Interviewer: The target is an OmpA family protein from Nocardiopsaceae: MDTPTSEPRVLDLRAFQDDMDGNSSRTESAEETSIMLSSDVLFGLNEATLTEAAEEALRNVAEEINSSSGTTIQVNGYTDDTGSDSINNPLSQKRAEAVASRLEELVTRDGITFEVSGHGSADPVGDNSTEEGRAKNRRVTVTFTK

The starting design is a 65-residue minibinder: DKLRYRYEAEIEFKGKNYLLEITLDDNGFVLVDIYDDKGEKIEKMEKEDFLLLFEAAKKAIKKLQ

A model of the two together, with the target as the first chain:
Amino acid sequence: MDTPTSEPRVLDLRAFQDDMDGNSSRTESAEETSIMLSSDVLFGLNEATLTEAAEEALRNVAEEINSSSGTTIQVNGYTDDTGSDSINNPLSQKRAEAVASRLEELVTRDGITFEVSGHGSADPVGDNSTEEGRAKNRRVTVTFTK
Amino acid sequence: DKLRYRYEAEIEFKGKNYLLEITLDDNGFVLVDIYDDKGEKIEKMEKEDFLLLFEAAKKAIKKLQ
């Protein structure tokens, strides 16, 4: 017997685990996990070469991917709004590529495809008029099905 | 490693959509903010309605874990 009830109905739920230092953030929904990594931790200024400090963060992301069911890993790079598109667009792409390349080396599951995109200063998540907001915008995100 | 945990639950109730933002602090206290579908914070709500929304959110959080 199916008896519907008149109750609140949850349409979507997202869980957030934020590093208090601002270096990373993890978002989880019913279908996917998204991890945001600070470019300031991953790279030097205007560089796309991963720092030694990035290694621990990327190994943790790889462990999450290894435990997941997703076969497509989306890696997206972003900048703040300082600088020109002619610098920001390629920089964000190269940064996303560096993260994806390292993750590909660290992930132990077979059959995984990385989709990599640089977006430059598009899609800000923080206020570009403040340094705090700009730091949030300088990021790489890694998204995959749980 | 110090982590902050928070949840965002979109809930339909009595023909309206709500966003509940639930934050756990270092002491285990739960902070709950509720927003309407225009993004405005709801400052006054019937206690019964609040408890039903909060219960639904807690149930969903339990299932996510």

How does it sit?

Designer: All structures and binding effects here are predicted, not measured. The binder's first strand and the preceding loop pair with the target's backbone from Arg9 to Met20. Binder Arg4 and Arg6 form salt bridges with target Asp18, and binder Glu12 with target Arg9. The binder's helix covers target Pro8, Val10 and Leu13. Each candidate mutates the parent, meaning the best design so far.

Interviewer: Binder Lys2 pairs with target Met20, while Leu3 only grazes the target. What do K2M and L3K do?

Designer: They are predicted to be harmless, but a tie leaves the parent in place. Met2 lies against target Met20 and Lys3 forms a salt bridge with target Asp19, without evident benefit.

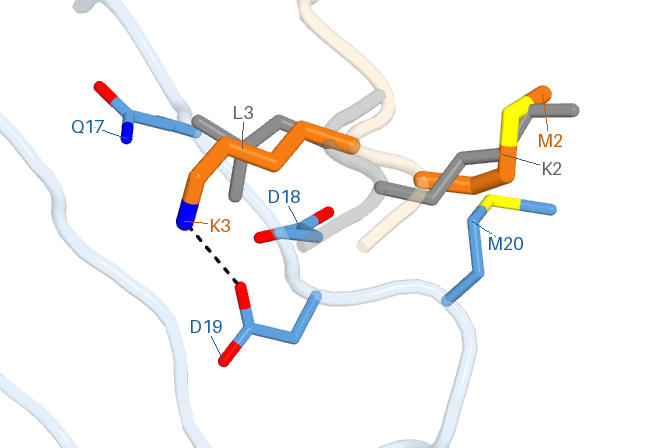
K2M and L3K beside target Gln17 to Met20, with old side chains gray, new ones orange and target residues blue. Only one of the repeated predictions is pictured each time, with dashes for its possible hydrogen bonds; the discussion ignores those that don't recur across predictions.

Interviewer: And E8D with A56S? Glu8 pairs with target Arg14 and touches target Phe16; Ala56 meets target Pro8.

Designer: That candidate is inferior by the score. Those contacts persist, so the cause is unclear; shorter aspartate may cover the ring less well, or polar serine may suit proline poorly.

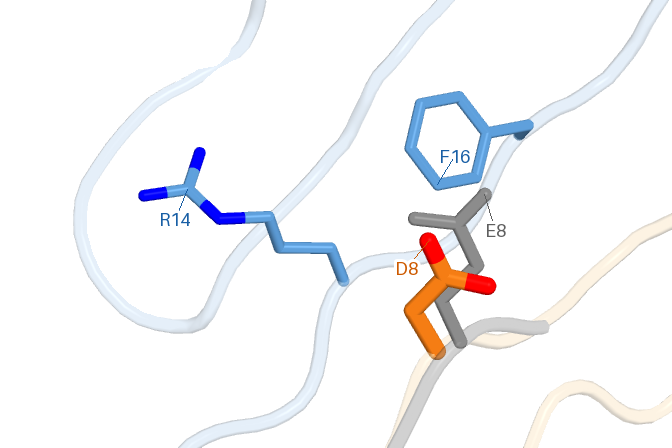
E8D beside target Arg14 and Phe16.

Interviewer: R4L and E12Q replace residues bridging to target Asp18 and Arg9. What follows?

Designer: Together they are predicted to be very harmful. Backbone pairing survives, but both salt bridges vanish. Lost charge pairing is a plausible cause, though the two bridges needn't matter equally.

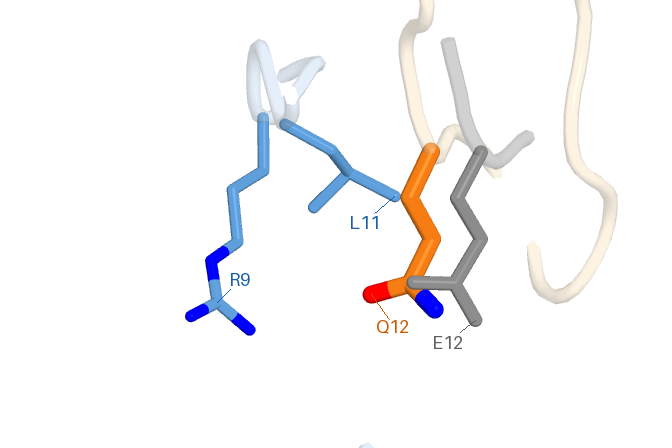
E12Q beside target Arg9 and Leu11.

Interviewer: What about L3K with E10T? Leu3 makes little contact, and Glu10 sits near the target's like-charged Asp12.

Designer: The score is about level. Lys3 bridges to target Asp19 and Thr10 removes the charge mismatch, suggesting that neither matters much.

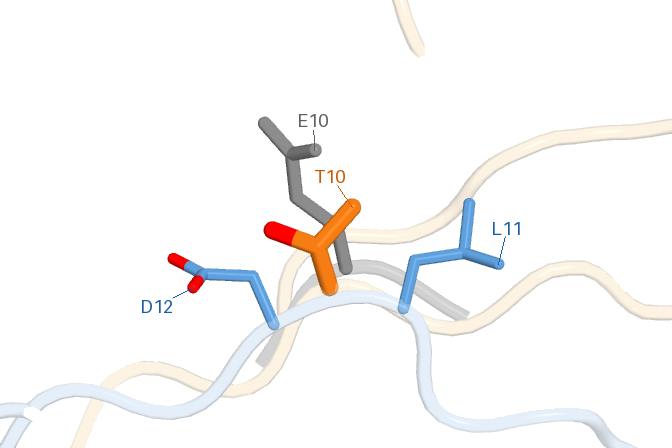
E10T beside target Leu11 and Asp12.

Interviewer: Binder Tyr7 rests on target Ala15, and Ala56 on target Pro8. How do Y7F and A56V fare?

Designer: They are predicted to be harmless. Phe7 keeps its contact, so the hydroxyl seems dispensable, and Val56 also reaches target Val10.

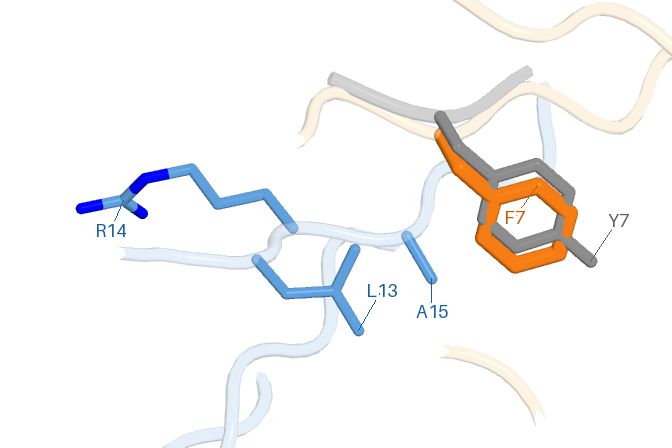
Y7F beside target Leu13, Arg14 and Ala15.

Interviewer: And R4M with A60Q, where Arg4 bridges to target Asp18 and Ala60 touches target Val10?

Designer: This pair is predicted to be harmful. Met4 still meets target Met20 but loses the salt bridge, while Gln60 puts a polar group by the valine. Either could be responsible.

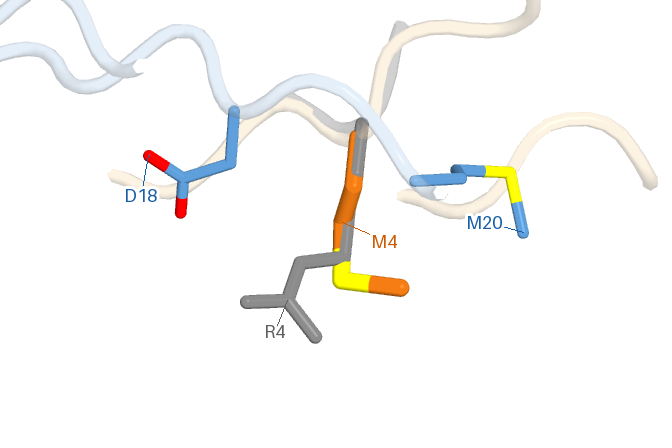
R4M beside target Asp18 and Met20.

Interviewer: What of K2R and L3I? Lys2 holds target Met20 through the backbone, and Leu3 is scarcely engaged.

Designer: The candidate is superior by the score and becomes the parent. Arg2 adds packing against target Met20, and Ile3 against target Gln17, Asp18 and Asp19. Branched isoleucine favors strands and may steady this end, though the mutations share the credit.

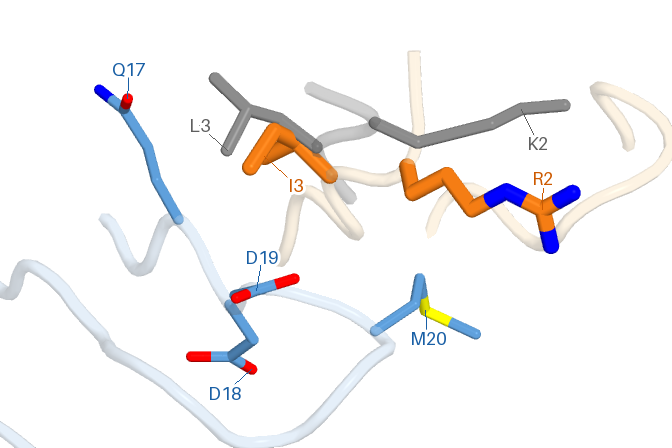
K2R and L3I beside target Gln17 to Met20.

Interviewer: Take E12D, F13N and I61L. The old residues contact target Arg9, Ser6 through Pro8, and Leu13, respectively.

Designer: They are predicted to be harmless. Asp12 keeps the salt bridge and Leu61 the hydrophobic contact. Asn13 retains only target Pro8, so the ring's wider reach appears optional.

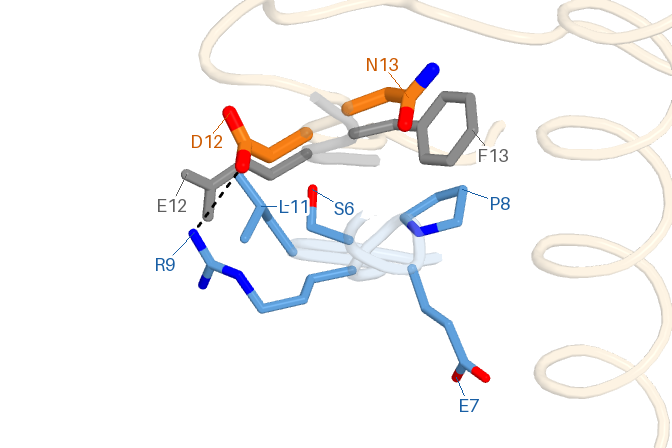
E12D and F13N beside target Ser6 to Arg9 and Leu11.

Interviewer: And E10S with E46D? Glu10 pairs with target Leu11 and Asp12; Glu46, in a loop, has no lasting target contact.

Designer: The score hardly moves. Asp46 stays unengaged and Ser10 preserves the backbone hydrogen bonds, probably this position's main contribution.

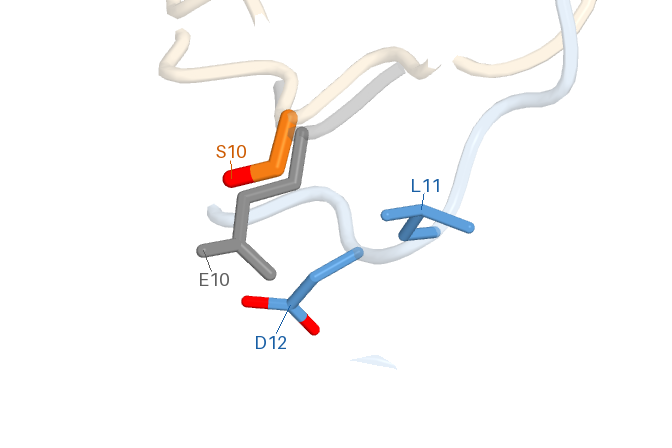
E10S beside target Leu11 and Asp12.

Interviewer: Binder Arg6 lies on target Phe16 and bridges to target Asp18, while binder Asp26 is off the interface. What do R6L and D26I do?

Designer: The result is far inferior by the score. Leu6 keeps the ring contact but loses the bridge, and binder Ile3 and Arg4 lose some packing. That points to the arginine, although Ile26, still without target contact, could disturb its own loop.

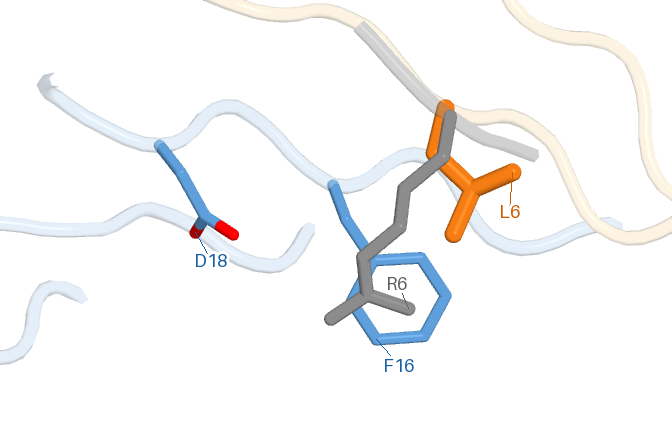
R6L beside target Phe16 and Asp18.

Interviewer: How about R2H and A60I, at residues resting on target Met20 and Val10?

Designer: They are predicted to be harmful. His2 keeps only its backbone bond, while Ile60 additionally reaches target Leu13. Lost methionine packing or excess bulk at binder position 60 may explain it.

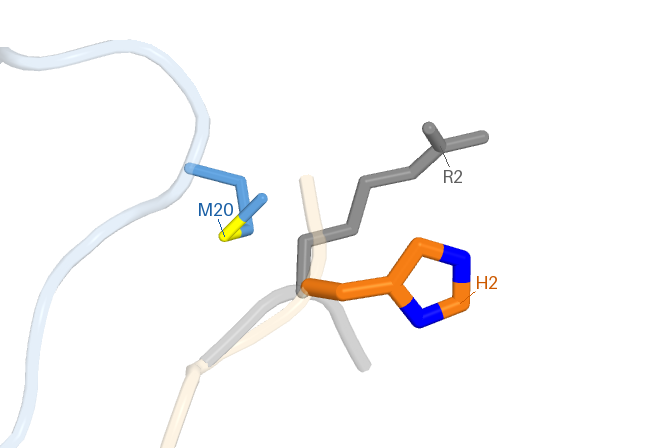
R2H beside target Met20.

Interviewer: E12L, A56L and I61L alter the partners of target Arg9, Pro8 and Leu13. What happens?

Designer: The candidate roughly ties with the parent. Leu12 loses the salt bridge, Leu56 spreads across target Pro8 to Val10, and Leu61 keeps its contact. Either that bridge is dispensable or added packing offsets its loss.

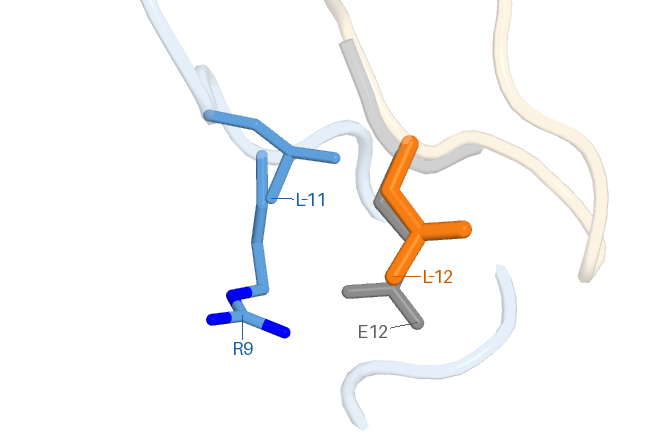
E12L beside target Arg9 and Leu11.

Interviewer: And E10S with E48K? Glu10 neighbors target Asp12, and the binder's helical Glu48 has no regular target partner.

Designer: These are predicted to be harmless. Ser10 keeps the pairing and Lys48 stays off the interface. Again, relieving the like charges seems to buy nothing.

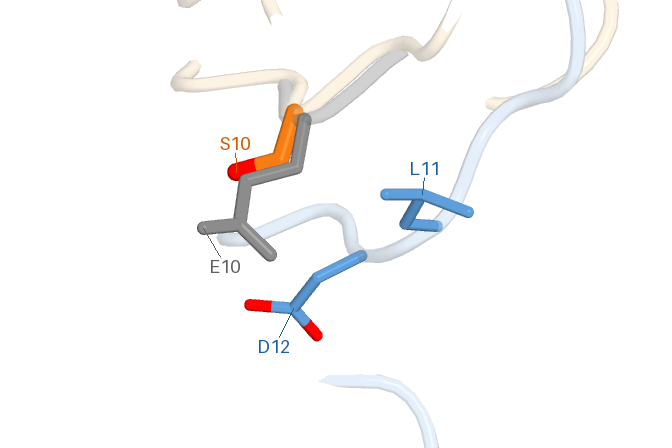
E10S beside target Leu11 and Asp12.

Interviewer: What about E8D and E10F, where the glutamates lie against target Phe16 and Leu11?

Designer: By the score, that is inferior. Asp8 keeps its contacts, while Phe10 lies against target Asp12 and Arg14, charged company for a hydrophobic ring. Both candidates containing E8D have suffered, which casts suspicion on it without isolating it.

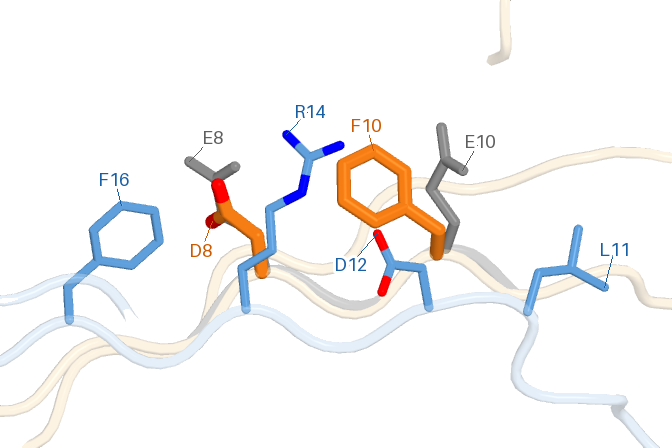
E8D and E10F beside target Leu11, Asp12, Arg14 and Phe16.

Interviewer: Binder Thr23, in the second strand, is off the interface; Leu64, ending the helix, touches target Leu13 and Glu28. How do T23I and L64F fare?

Designer: They are predicted to be helpful, and both enter the parent. Phe64 keeps those contacts and adds target Ala15, plausibly covering more hydrophobic surface. Ile23 makes no lasting target contact but might stabilize its strand.

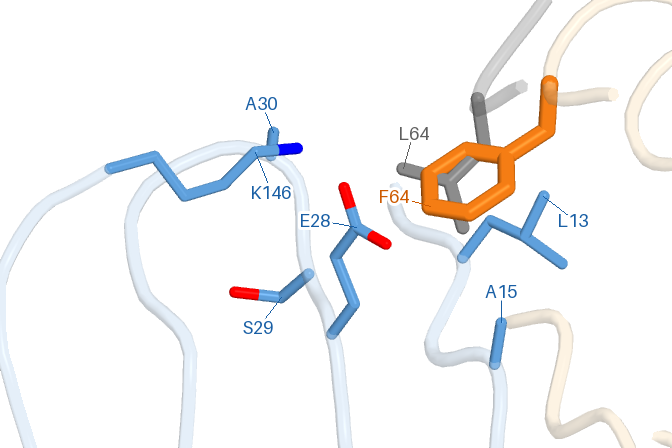
L64F with target residues including Leu13, Ala15 and Glu28.

Interviewer: And R4N with E8M? In this parent, Arg4 pairs with target Asp18 and touches target Met20; Glu8 rests on target Phe16.

Designer: The combination is predicted to be very harmful. Asn4 loses the methionine contact, perhaps through shorter reach. Met8 keeps its contacts, though losing its charge could also matter.

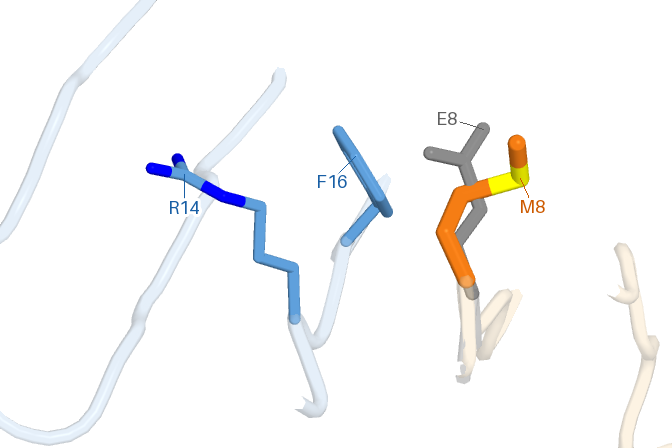
E8M beside target Arg14 and Phe16.

Interviewer: Consider R6F and E8F. Both old residues touch target Phe16, and Arg6 bridges to target Asp18.

Designer: This is far inferior by the score. The binder cannot be placed reliably, so there are no new contacts to interpret. Phenylalanine cannot supply the salt bridge, which may contribute.

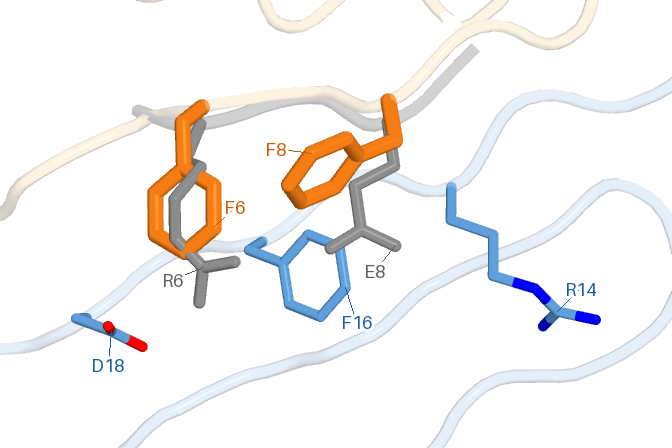
R6F and E8F with target Arg14, Phe16 and Asp18.

Interviewer: What do E8K and A60E do, at residues touching target Phe16 and Val10?

Designer: They are predicted to be harmful. Lys8 keeps its contacts but brings positive charge near target Arg14, and Glu60 puts charge against target Val10 and Leu13. Either mismatch could be costly.

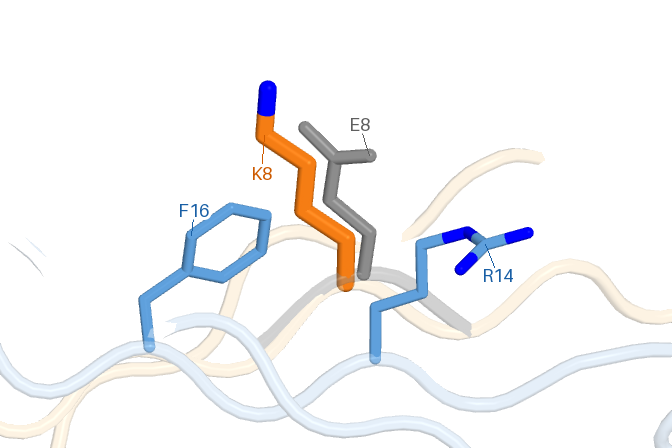
E8K beside target Arg14 and Phe16.

Interviewer: And D1S, A9V and I34V? Asp1 and Ile34 have no stable target contacts, and Ala9 just brushes target Asp12 and Leu13.

Designer: Superior by the score, this candidate becomes the parent. Ser1 hydrogen-bonds to target Asp19 and Asp21, where aspartate was probably repelled. Val9 nestles against target Val10 and Leu13, while Val34, in the third strand, stays unengaged. Both new interactions look useful, but no mutation is isolated.

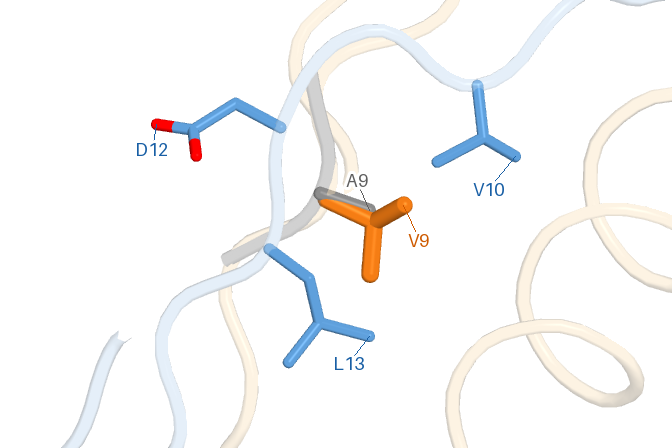
A9V beside target Val10, Asp12 and Leu13.

Interviewer: Which design is best overall?

Designer: That one, carrying D1S, K2R, L3I, A9V, T23I, I34V and L64F. It is far superior to the start by the score, with a confidently predicted interface: SRIRYRYEVEIEFKGKNYLLEIILDDNGFVLVDVYDDKGEKIEKMEKEDFLLLFEAAKKAIKKFQ

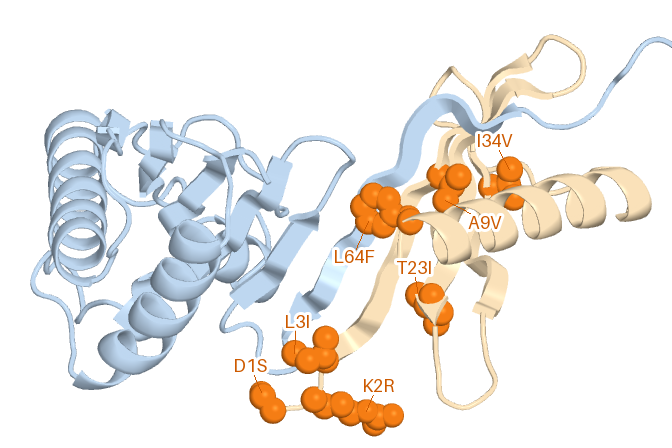
The final complex, with the target pale blue, the binder pale orange and side chains differing from the start as orange spheres.

Interviewer: What does this target want from a binder?

Designer: The predictions favor a strand paired along target Arg9 to Met20. Keep binder Arg6 for target Phe16 and Asp18, Arg4 for target Met20, and Glu8 beside target Arg14 and Phe16. Every candidate replacing one of these fares worse, although each carries another mutation too.

At the binder's tip, they favor a small hydrogen-bond donor at position 1, arginine at 2 and isoleucine at 3. Over target Val10, Leu13 and Ala15, they favor hydrophobic cover from binder Val9 and Phe64.

Binder position 10 tolerates small polar residues, 12 need not always be charged, and 56 accepts larger hydrophobic ones. Position 60 is safest as alanine. Avoid putting charge against the target's hydrophobic patch, or trading the binder's arginines at 4 and 6 for neutral side chains.